Client: The target is DNA primase/nucleoside triphosphatase C-terminal domain-containing protein: MVDEFIRNKIVKSPGAVLSQNEVYEKYKKFCCEQNEKAETKIWFGRKMNIFGFSSKQISKNERIYFDFLVAD

The starting antibody Fv, numbered sequentially along each chain, is: VH: QVQLKESGPGLVAPSQSLSITCTVSGFSLTEYLVSWIRQPPGKGLEWLGVIDYVGDTDYNSAFLSRLSISKDNSKSQVFLKMNSLQTDDTAIYYCVRLDDEFSGVWGAGTTVTVSS VL: DVLMTQTPLSLPVSLGDQASISCRSSQSLDLGSLSAFLEWYLQKPGQSPQLLIYKASNRASGVPDRFSGSGSGTDFTLKINRVEAEDLGLYYCFQGLHAPPTFGGGTKLEIK

Here is the predicted structure of the unmutated complex.
Amino acid sequence: MVDEFIRNKIVKSPGAVLSQNEVYEKYKKFCCEQNEKAETKIWFGRKMNIFGFSSKQISKNERIYFDFLVAD
Amino acid sequence: QVQLKESGPGLVAPSQSLSITCTVSGFSLTEYLVSWIRQPPGKGLEWLGVIDYVGDTDYNSAFLSRLSISKDNSKSQVFLKMNSLQTDDTAIYYCVRLDDEFSGVWGAGTTVTVSS
Amino acid sequence: DVLMTQTPLSLPVSLGDQASISCRSSQSLDLGSLSAFLEWYLQKPGQSPQLLIYKASNRASGVPDRFSGSGSGTDFTLKINRVEAEDLGLYYCFQGLHAPPTFGGGTKLEIK
């Protein structure tokens, strides 16, 4: 489902910033719409990284992604 | 150089708690995941759990009720706590850094013996 | 959970032989169009596991070129072209792509 989420929902947008939690919530919604079980946030994040979507920690509990938006 | 070093109690009595510290160097705990794996004597490898960049955890369901993983980014340390030890918890305990594409760097391990 | 089945469980060889170890996963270890996420480890007696192969076919740093990995999807093979004494020990395949991470049961490479 992560690869399908990327293909169907991720739009390249240089300079964009999104919180990891926000992206994960949208991924869960996508899985629900597909009647599929979502992976946990840890395993979602690992697969996002494998596909080349870098994140950076900006505070104790916050990470952000760069250079993309999530289509509604 | 990337290193992980486990430090544990060696010998623990049954029903007590295990605490192991994994001290890392050469990388930041905000950039890599760390997992715990153990190997009972003469047996295969068992994955215990993982802690991510922001401190979220996932555990093997067999250990879920008695296992806790935490970390201190400023000290470069990851902690394993396991309650209610029994003799079959005797094992070598490893911490392992997960790379982007593979599970790459292992500590040397620390032996924990659970015995009266 | 992803089951990892290794065969054989024991592989007796003579030094200089070619050895072949199979690993089969119950689910695909591909991720979209990306290569299989399968690792091979060697555990020598008294040592921690050491990484030999990652992403099915890439040798880890310092691993001799007599080790080669192949496969994709659910079927994977580790080959040792000319077995040396230092290659003896216990081989594990491992997947860390799907939660929970799982290991194969091991293959003992030993002198016959």

Consultant: Every structure and outcome here is a computed prediction, not a measurement.

Client: Would heavy Y53Q + heavy D100A + light A99P change how strongly it binds? Heavy Tyr53 rests against target Arg63, heavy Asp100 hydrogen-bonds to target Asn49, and light Ala99 contacts target Trp43.

Consultant: Yes, it is predicted to bind more strongly, and becomes the running best. Heavy Gln53 and light Pro99 keep those partners, while heavy Ala100 only grazes target Arg46 and Asn49. The contacts don't explain the gain, though proline may stiffen its loop.

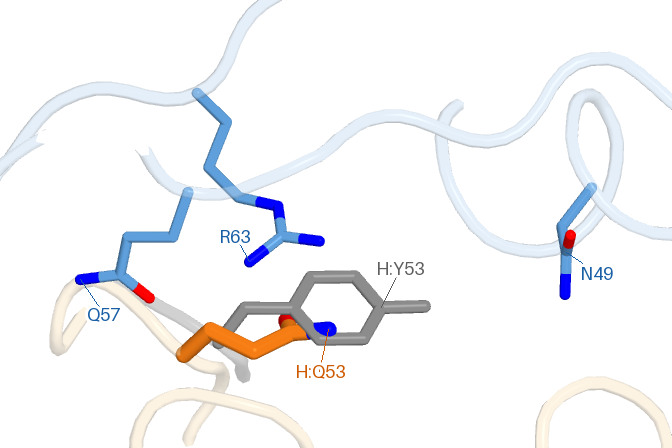
Heavy Y53Q near target Gln57 and Arg63, with the old side chain gray, the new orange and target residues blue. Only one of the repeated predictions is pictured each time, with dashes for its possible hydrogen bonds; a bond that most other predictions lack is treated as absent in the text.

Client: Does heavy V54I + light P99S help or hurt? Heavy Val54 touches target Asn61 and Arg63; light Pro99 touches target Trp43.

Consultant: Neither, as modelled, so the running best stays. Both replacements keep those contacts, and heavy Ile54 adds target Gln57. Gains and losses elsewhere may cancel.

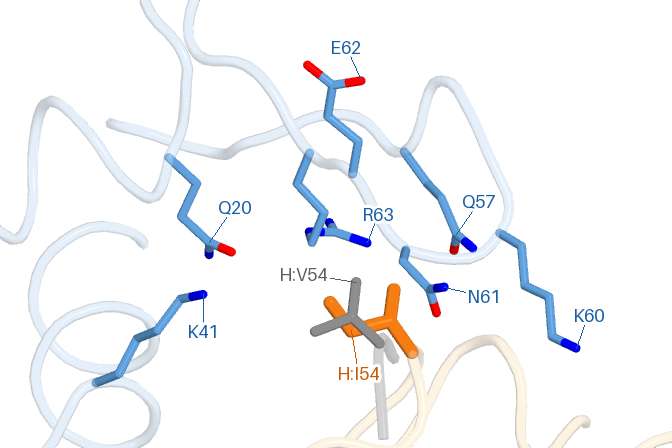
Heavy V54I near target Gln57, Asn61 and Arg63.

Client: Quick check on heavy L98V + light L97R: gain, loss, or wash? Heavy Leu98 lies against target Arg46, light Leu97 against target Lys47.

Consultant: A predicted loss. The shorter heavy Val98 hardly reaches target Arg46, and light Arg97 keeps a backbone hydrogen bond to target Lys47 but brings like charges together. Either could be responsible.

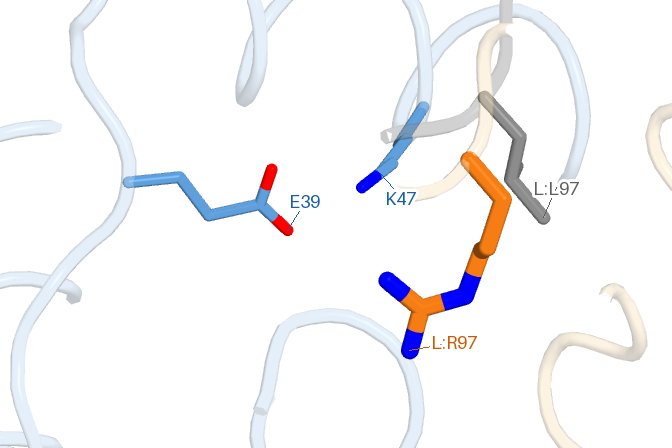
Light L97R near target Glu39 and Lys47.

Client: Say what heavy L33I + light F37N does to the interaction. Heavy Leu33 contacts target Arg46, and light Phe37 target Ile50.

Consultant: It loosens the modelled interaction. Heavy Ile33 has no steady contact and light Asn37 only brushes target Ile50, so lost packing is a plausible cause.

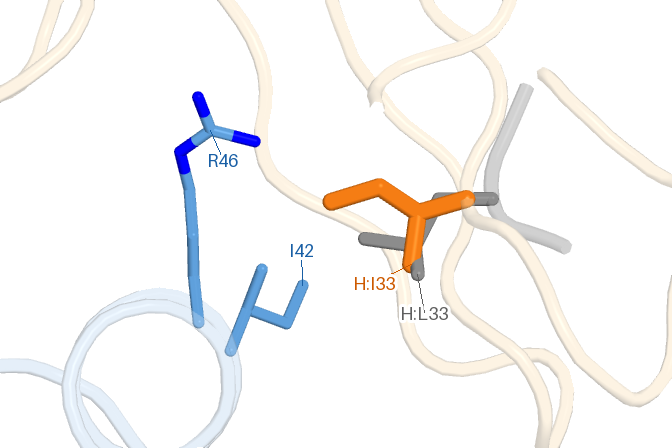
Heavy L33I near target Ile42 and Arg46.

Client: Would heavy V50D + heavy D52L + heavy D99E bind any differently? Heavy Val50 and Asp52 touch target Ile42; heavy Asp99's backbone hydrogen-bonds to target Arg46.

Consultant: Yes, far more weakly in the prediction, with no reliable pose to inspect. Placing a new charge at heavy 50, beside hydrophobic target Ile42, may be costly.

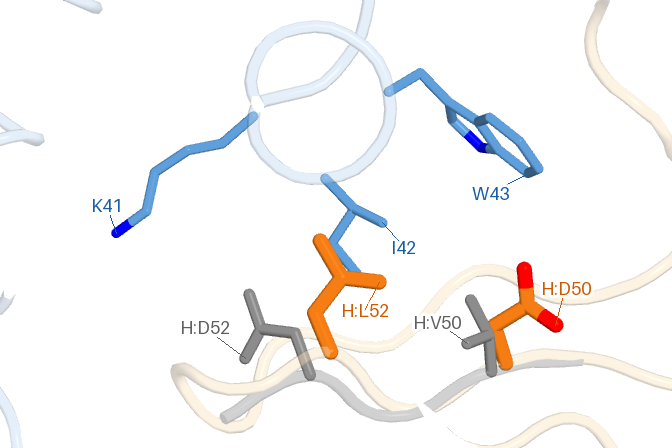
Heavy D52L + heavy V50D, laid onto the earlier pose, near target Ile42 and Trp43.

Client: Does heavy D58R + light G96D help or hurt? Heavy Asp58 hydrogen-bonds to target Trp43, which light Gly96 skims.

Consultant: It hurts predicted binding badly, and the pose is uncertain. Arginine's side chain cannot accept a hydrogen bond from tryptophan's ring NH, which may contribute.

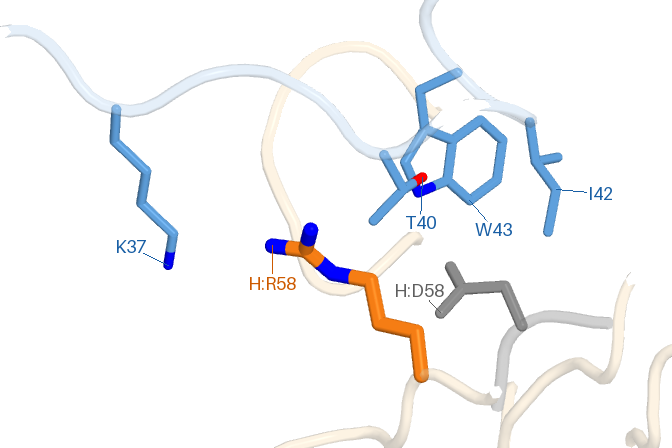
Heavy D58R near target Thr40 and Trp43.

Client: Gain, loss, or wash for heavy D52Y + light F37M + light P99Y? The current residues touch target Ile42, Ile50 and Trp43, respectively.

Consultant: A large predicted loss. Two bulky tyrosines might crowd the interface, but without a trustworthy pose that is conjecture.

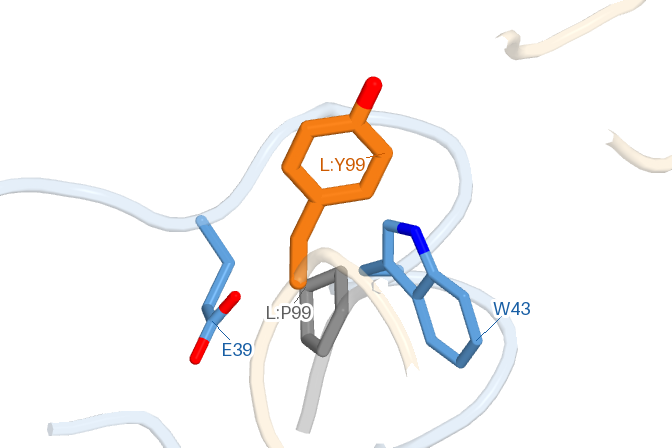
Light P99Y near target Glu39 and Trp43.

Client: What does heavy L98M + light F37Q do to the interaction? Heavy Leu98, in CDR-H3, meets target Arg46; light Phe37, in CDR-L1, meets target Ile50.

Consultant: It tightens the predicted interaction, and both mutations join the running best. Heavy Met98 spans target Trp43 and Arg46, probably helped by its longer, flexible side chain. Light Gln37 scarcely reaches target Ile50, but heavy Ala100 now settles against target Asn49 and Ile50, perhaps compensating.

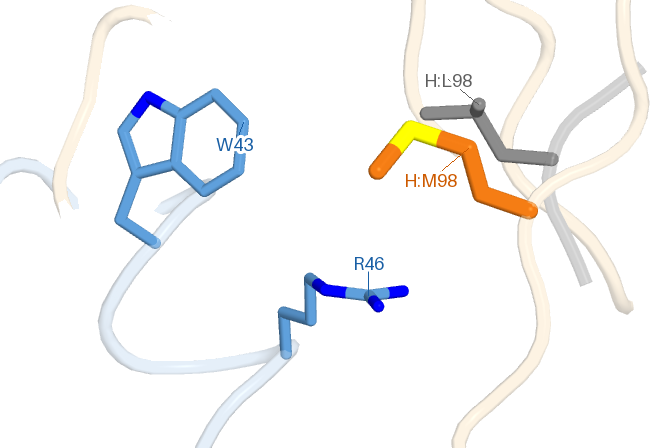
Heavy L98M near target Trp43 and Arg46.

Client: Would heavy V54R + heavy M98L + heavy D99K alter binding? Heavy Val54 contacts target Asn61 and Arg63, heavy Met98 target Trp43 and Arg46, and heavy Asp99's backbone target Arg46.

Consultant: Yes, weaker binding is expected. Heavy Arg54 hydrogen-bonds to target Gln20 but sits near positive target Lys41. Heavy Leu98 loses target Trp43, while heavy Lys99 keeps the backbone bond. Repulsion and poorer packing may both contribute.

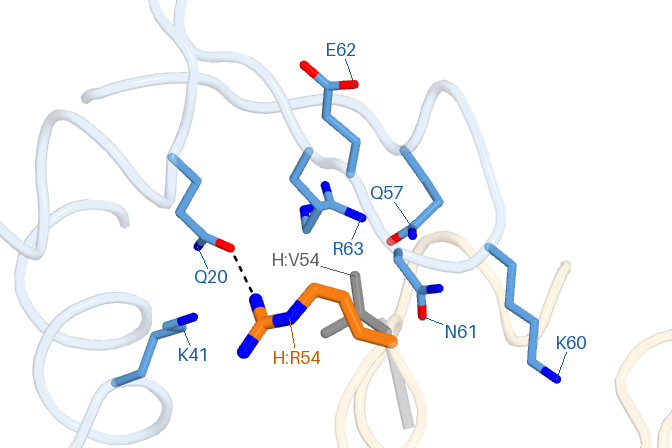
Heavy V54R near target Gln20, Lys41 and Arg63.

Client: Does heavy D52F + heavy D58F + light G32A help or hurt? Heavy Asp52 touches target Ile42, heavy Asp58 hydrogen-bonds to target Trp43, and light Gly32 grazes target Asp3.

Consultant: It hurts greatly in the prediction, and the pose shifts. Both phenylalanines meet target Trp43, and light Ala32 engages target Asp3, Ile6 and Phe51. That apparently cannot offset target Trp43 losing its hydrogen bond and its contact with heavy Trp47.

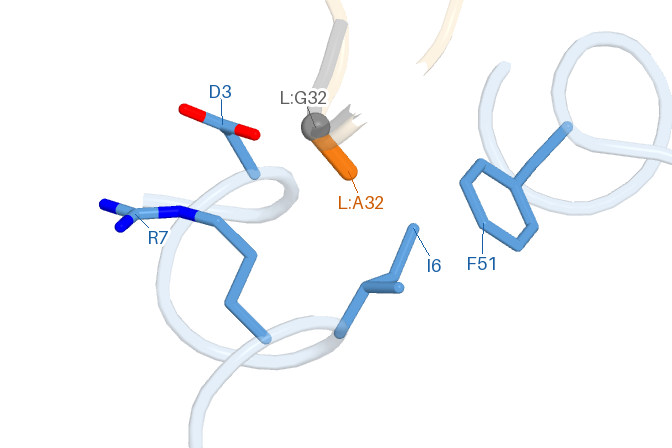
Light G32A, with the old binder laid onto the new pose, near target Asp3, Ile6 and Phe51.

Client: Heavy L33Y + heavy D58E + heavy S103L: gain, loss, or wash? Heavy Leu33 now only brushes target Ile42, heavy Asp58 hydrogen-bonds to target Trp43, and heavy Ser103 skims target Arg46.

Consultant: A predicted gain, and all three enter the running best. Heavy Tyr33 hydrogen-bonds to the backbone of target Ile42 and Arg46, and the longer heavy Glu58 to both target Thr40 and Trp43. Heavy Leu103 makes no lasting contact. The added bonds probably help, though no mutation is tested alone.

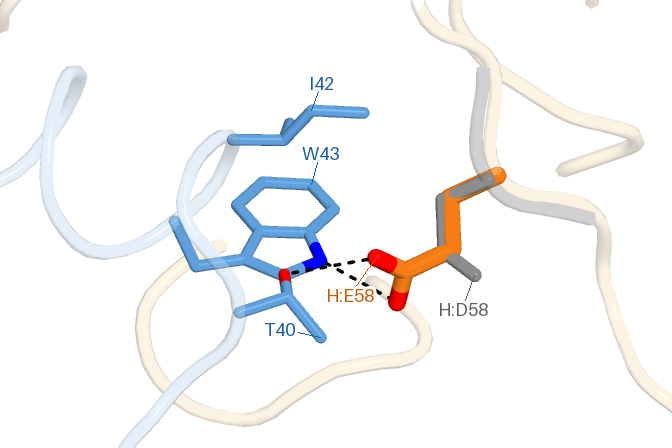
Heavy D58E near target Thr40, Ile42 and Trp43.

Client: Say what heavy D56E + heavy A100L + light E39M does. Heavy Asp56 forms a salt bridge with target Lys41, heavy Ala100 contacts target Asn49 and Ile50, and light Glu39 grazes target Arg46.

Consultant: It sharply loosens the computed interaction. Heavy Glu56 loses the bridge, heavy Leu100 loses target Ile50, and light Met39 has no stable partner. The longer heavy-chain residues may fit poorly, and removing an acid near target Arg46 could also matter.

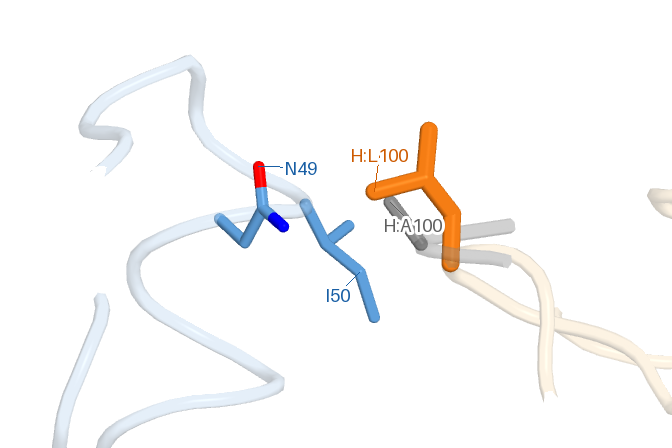
Heavy A100L near target Asn49 and Ile50.

Client: Would heavy Y33D + heavy D52N + heavy E58I bind differently? Heavy Tyr33 hydrogen-bonds to the target backbone, heavy Asp52 touches target Ile42, and heavy Glu58 hydrogen-bonds to target Thr40 and Trp43.

Consultant: Yes, far more weakly, as modelled. Heavy Asn52 and Ile58 still lie against the target, but heavy Asp33 hardly reaches it. Losing the tyrosine and glutamate hydrogen bonds, along with heavy Met98's packing, is the likely cost.

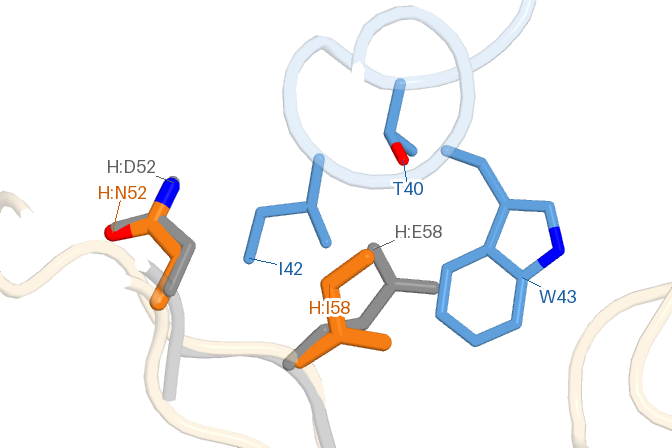
Heavy E58I + heavy D52N near target Thr40, Ile42 and Trp43.

Client: Does heavy D52V + heavy T57W + heavy M98D help or hurt? Heavy Asp52 contacts target Ile42, heavy Thr57 brushes it, and heavy Met98 spans target Trp43 and Arg46.

Consultant: It hurts predicted binding. Heavy Val52 and Trp57 keep similar contacts. Heavy Asp98 gains a salt bridge with target Arg46 but gives up target Trp43, and heavy Tyr33 loses target Ile42. The bridge seemingly cannot repay those losses.

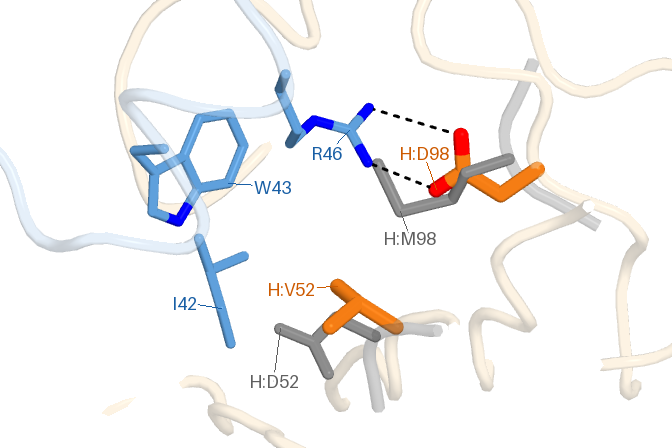
Heavy M98D + heavy D52V near target Ile42, Trp43 and Arg46.

Client: Quick check on light L31R + light G32R + light G96N: gain, loss, or wash? Light Leu31 rests on target Phe51, light Gly32 skims target Asp3, and light Gly96's backbone hydrogen-bonds to target Arg46.

Consultant: A computed loss. The arginines form salt bridges with target Asp3 and Glu4, but the leucine's packing and the glycine's bond disappear, and these may be worth more.

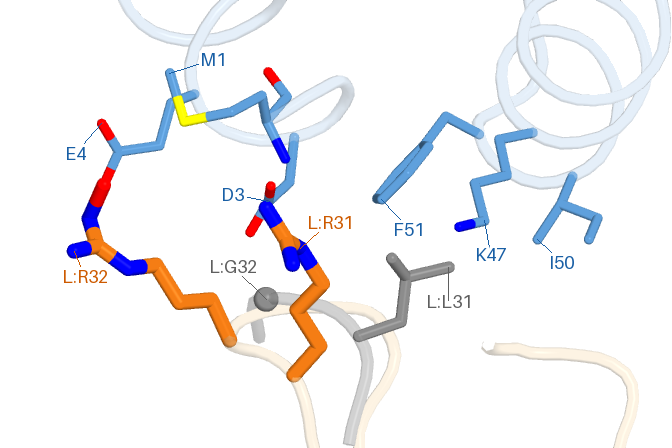
Light G32R + light L31R near target Asp3, Glu4 and Phe51.

Client: What does heavy T30G + heavy T57Y + heavy E101Q do to the interaction? Heavy Thr30 contacts target Gln57 and makes a backbone hydrogen bond to target Arg63. Heavy Thr57 and Glu101 graze target Ile42 and Arg46, respectively.

Consultant: It loosens the predicted interaction. Heavy Gly30 keeps the bond but loses target Gln57, while the other two contacts stay marginal. Lost packing, a floppier loop or reduced charge attraction could explain it.

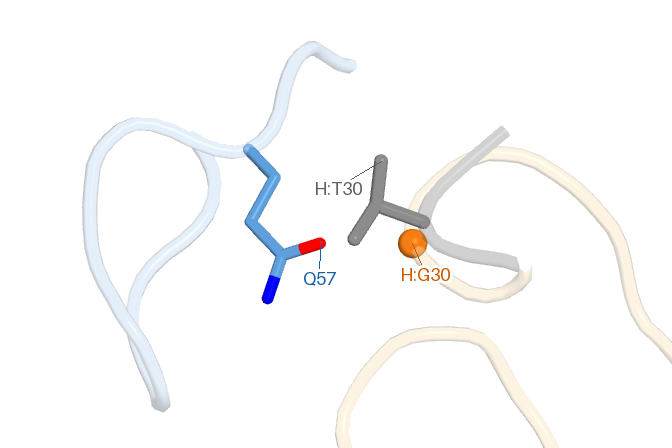
Heavy T30G near target Gln57.

Client: Which design is best overall?

Consultant: The one carrying the mutations from steps one, eight and eleven, predicted to bind far better than the start: VH: QVQLKESGPGLVAPSQSLSITCTVSGFSLTEYYVSWIRQPPGKGLEWLGVIDQVGDTEYNSAFLSRLSISKDNSKSQVFLKMNSLQTDDTAIYYCVRMDAEFLGVWGAGTTVTVSS VL: DVLMTQTPLSLPVSLGDQASISCRSSQSLDLGSLSAQLEWYLQKPGQSPQLLIYKASNRASGVPDRFSGSGSGTDFTLKINRVEAEDLGLYYCFQGLHPPPTFGGGTKLEIK

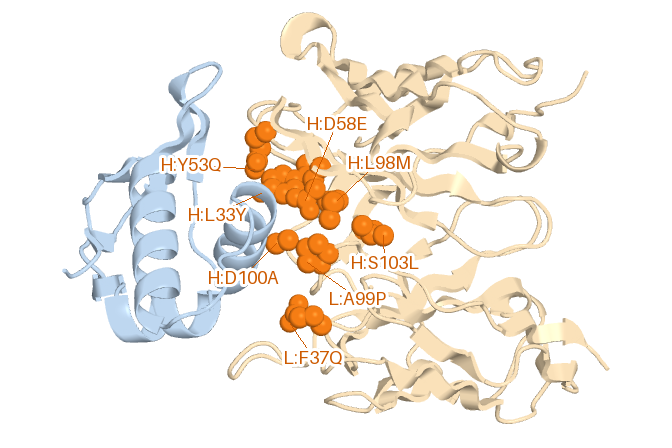
The whole final complex, target pale blue and binder pale orange, with side chains that differ from the start as orange spheres.

Client: What does this target want from a binder?

Consultant: The predictions favor hydrogen bonds and close packing around its helical residues Ile42, Trp43 and Arg46. That means tyrosine at heavy 33 to reach the target backbone, an acceptor such as glutamate at heavy 58, and flexible, hydrophobic methionine at heavy 98. Heavy Trp47 and light Pro99 and Pro101 add packing around target Trp43.

Nearby, they favor heavy Asp56 opposite target Lys41, small residues at heavy 100 and light 96, leucines at light 31 and 34 against target Phe51, and heavy Thr30 against target Gln57.

Because mutations come in groups, these preferences are inferences. The predictions argue against replacing heavy Asp52, putting positive charges beside target Lys41 or Lys47, swapping the heavy 58 acceptor for a hydrophobic side chain, or trading established packing for new salt bridges.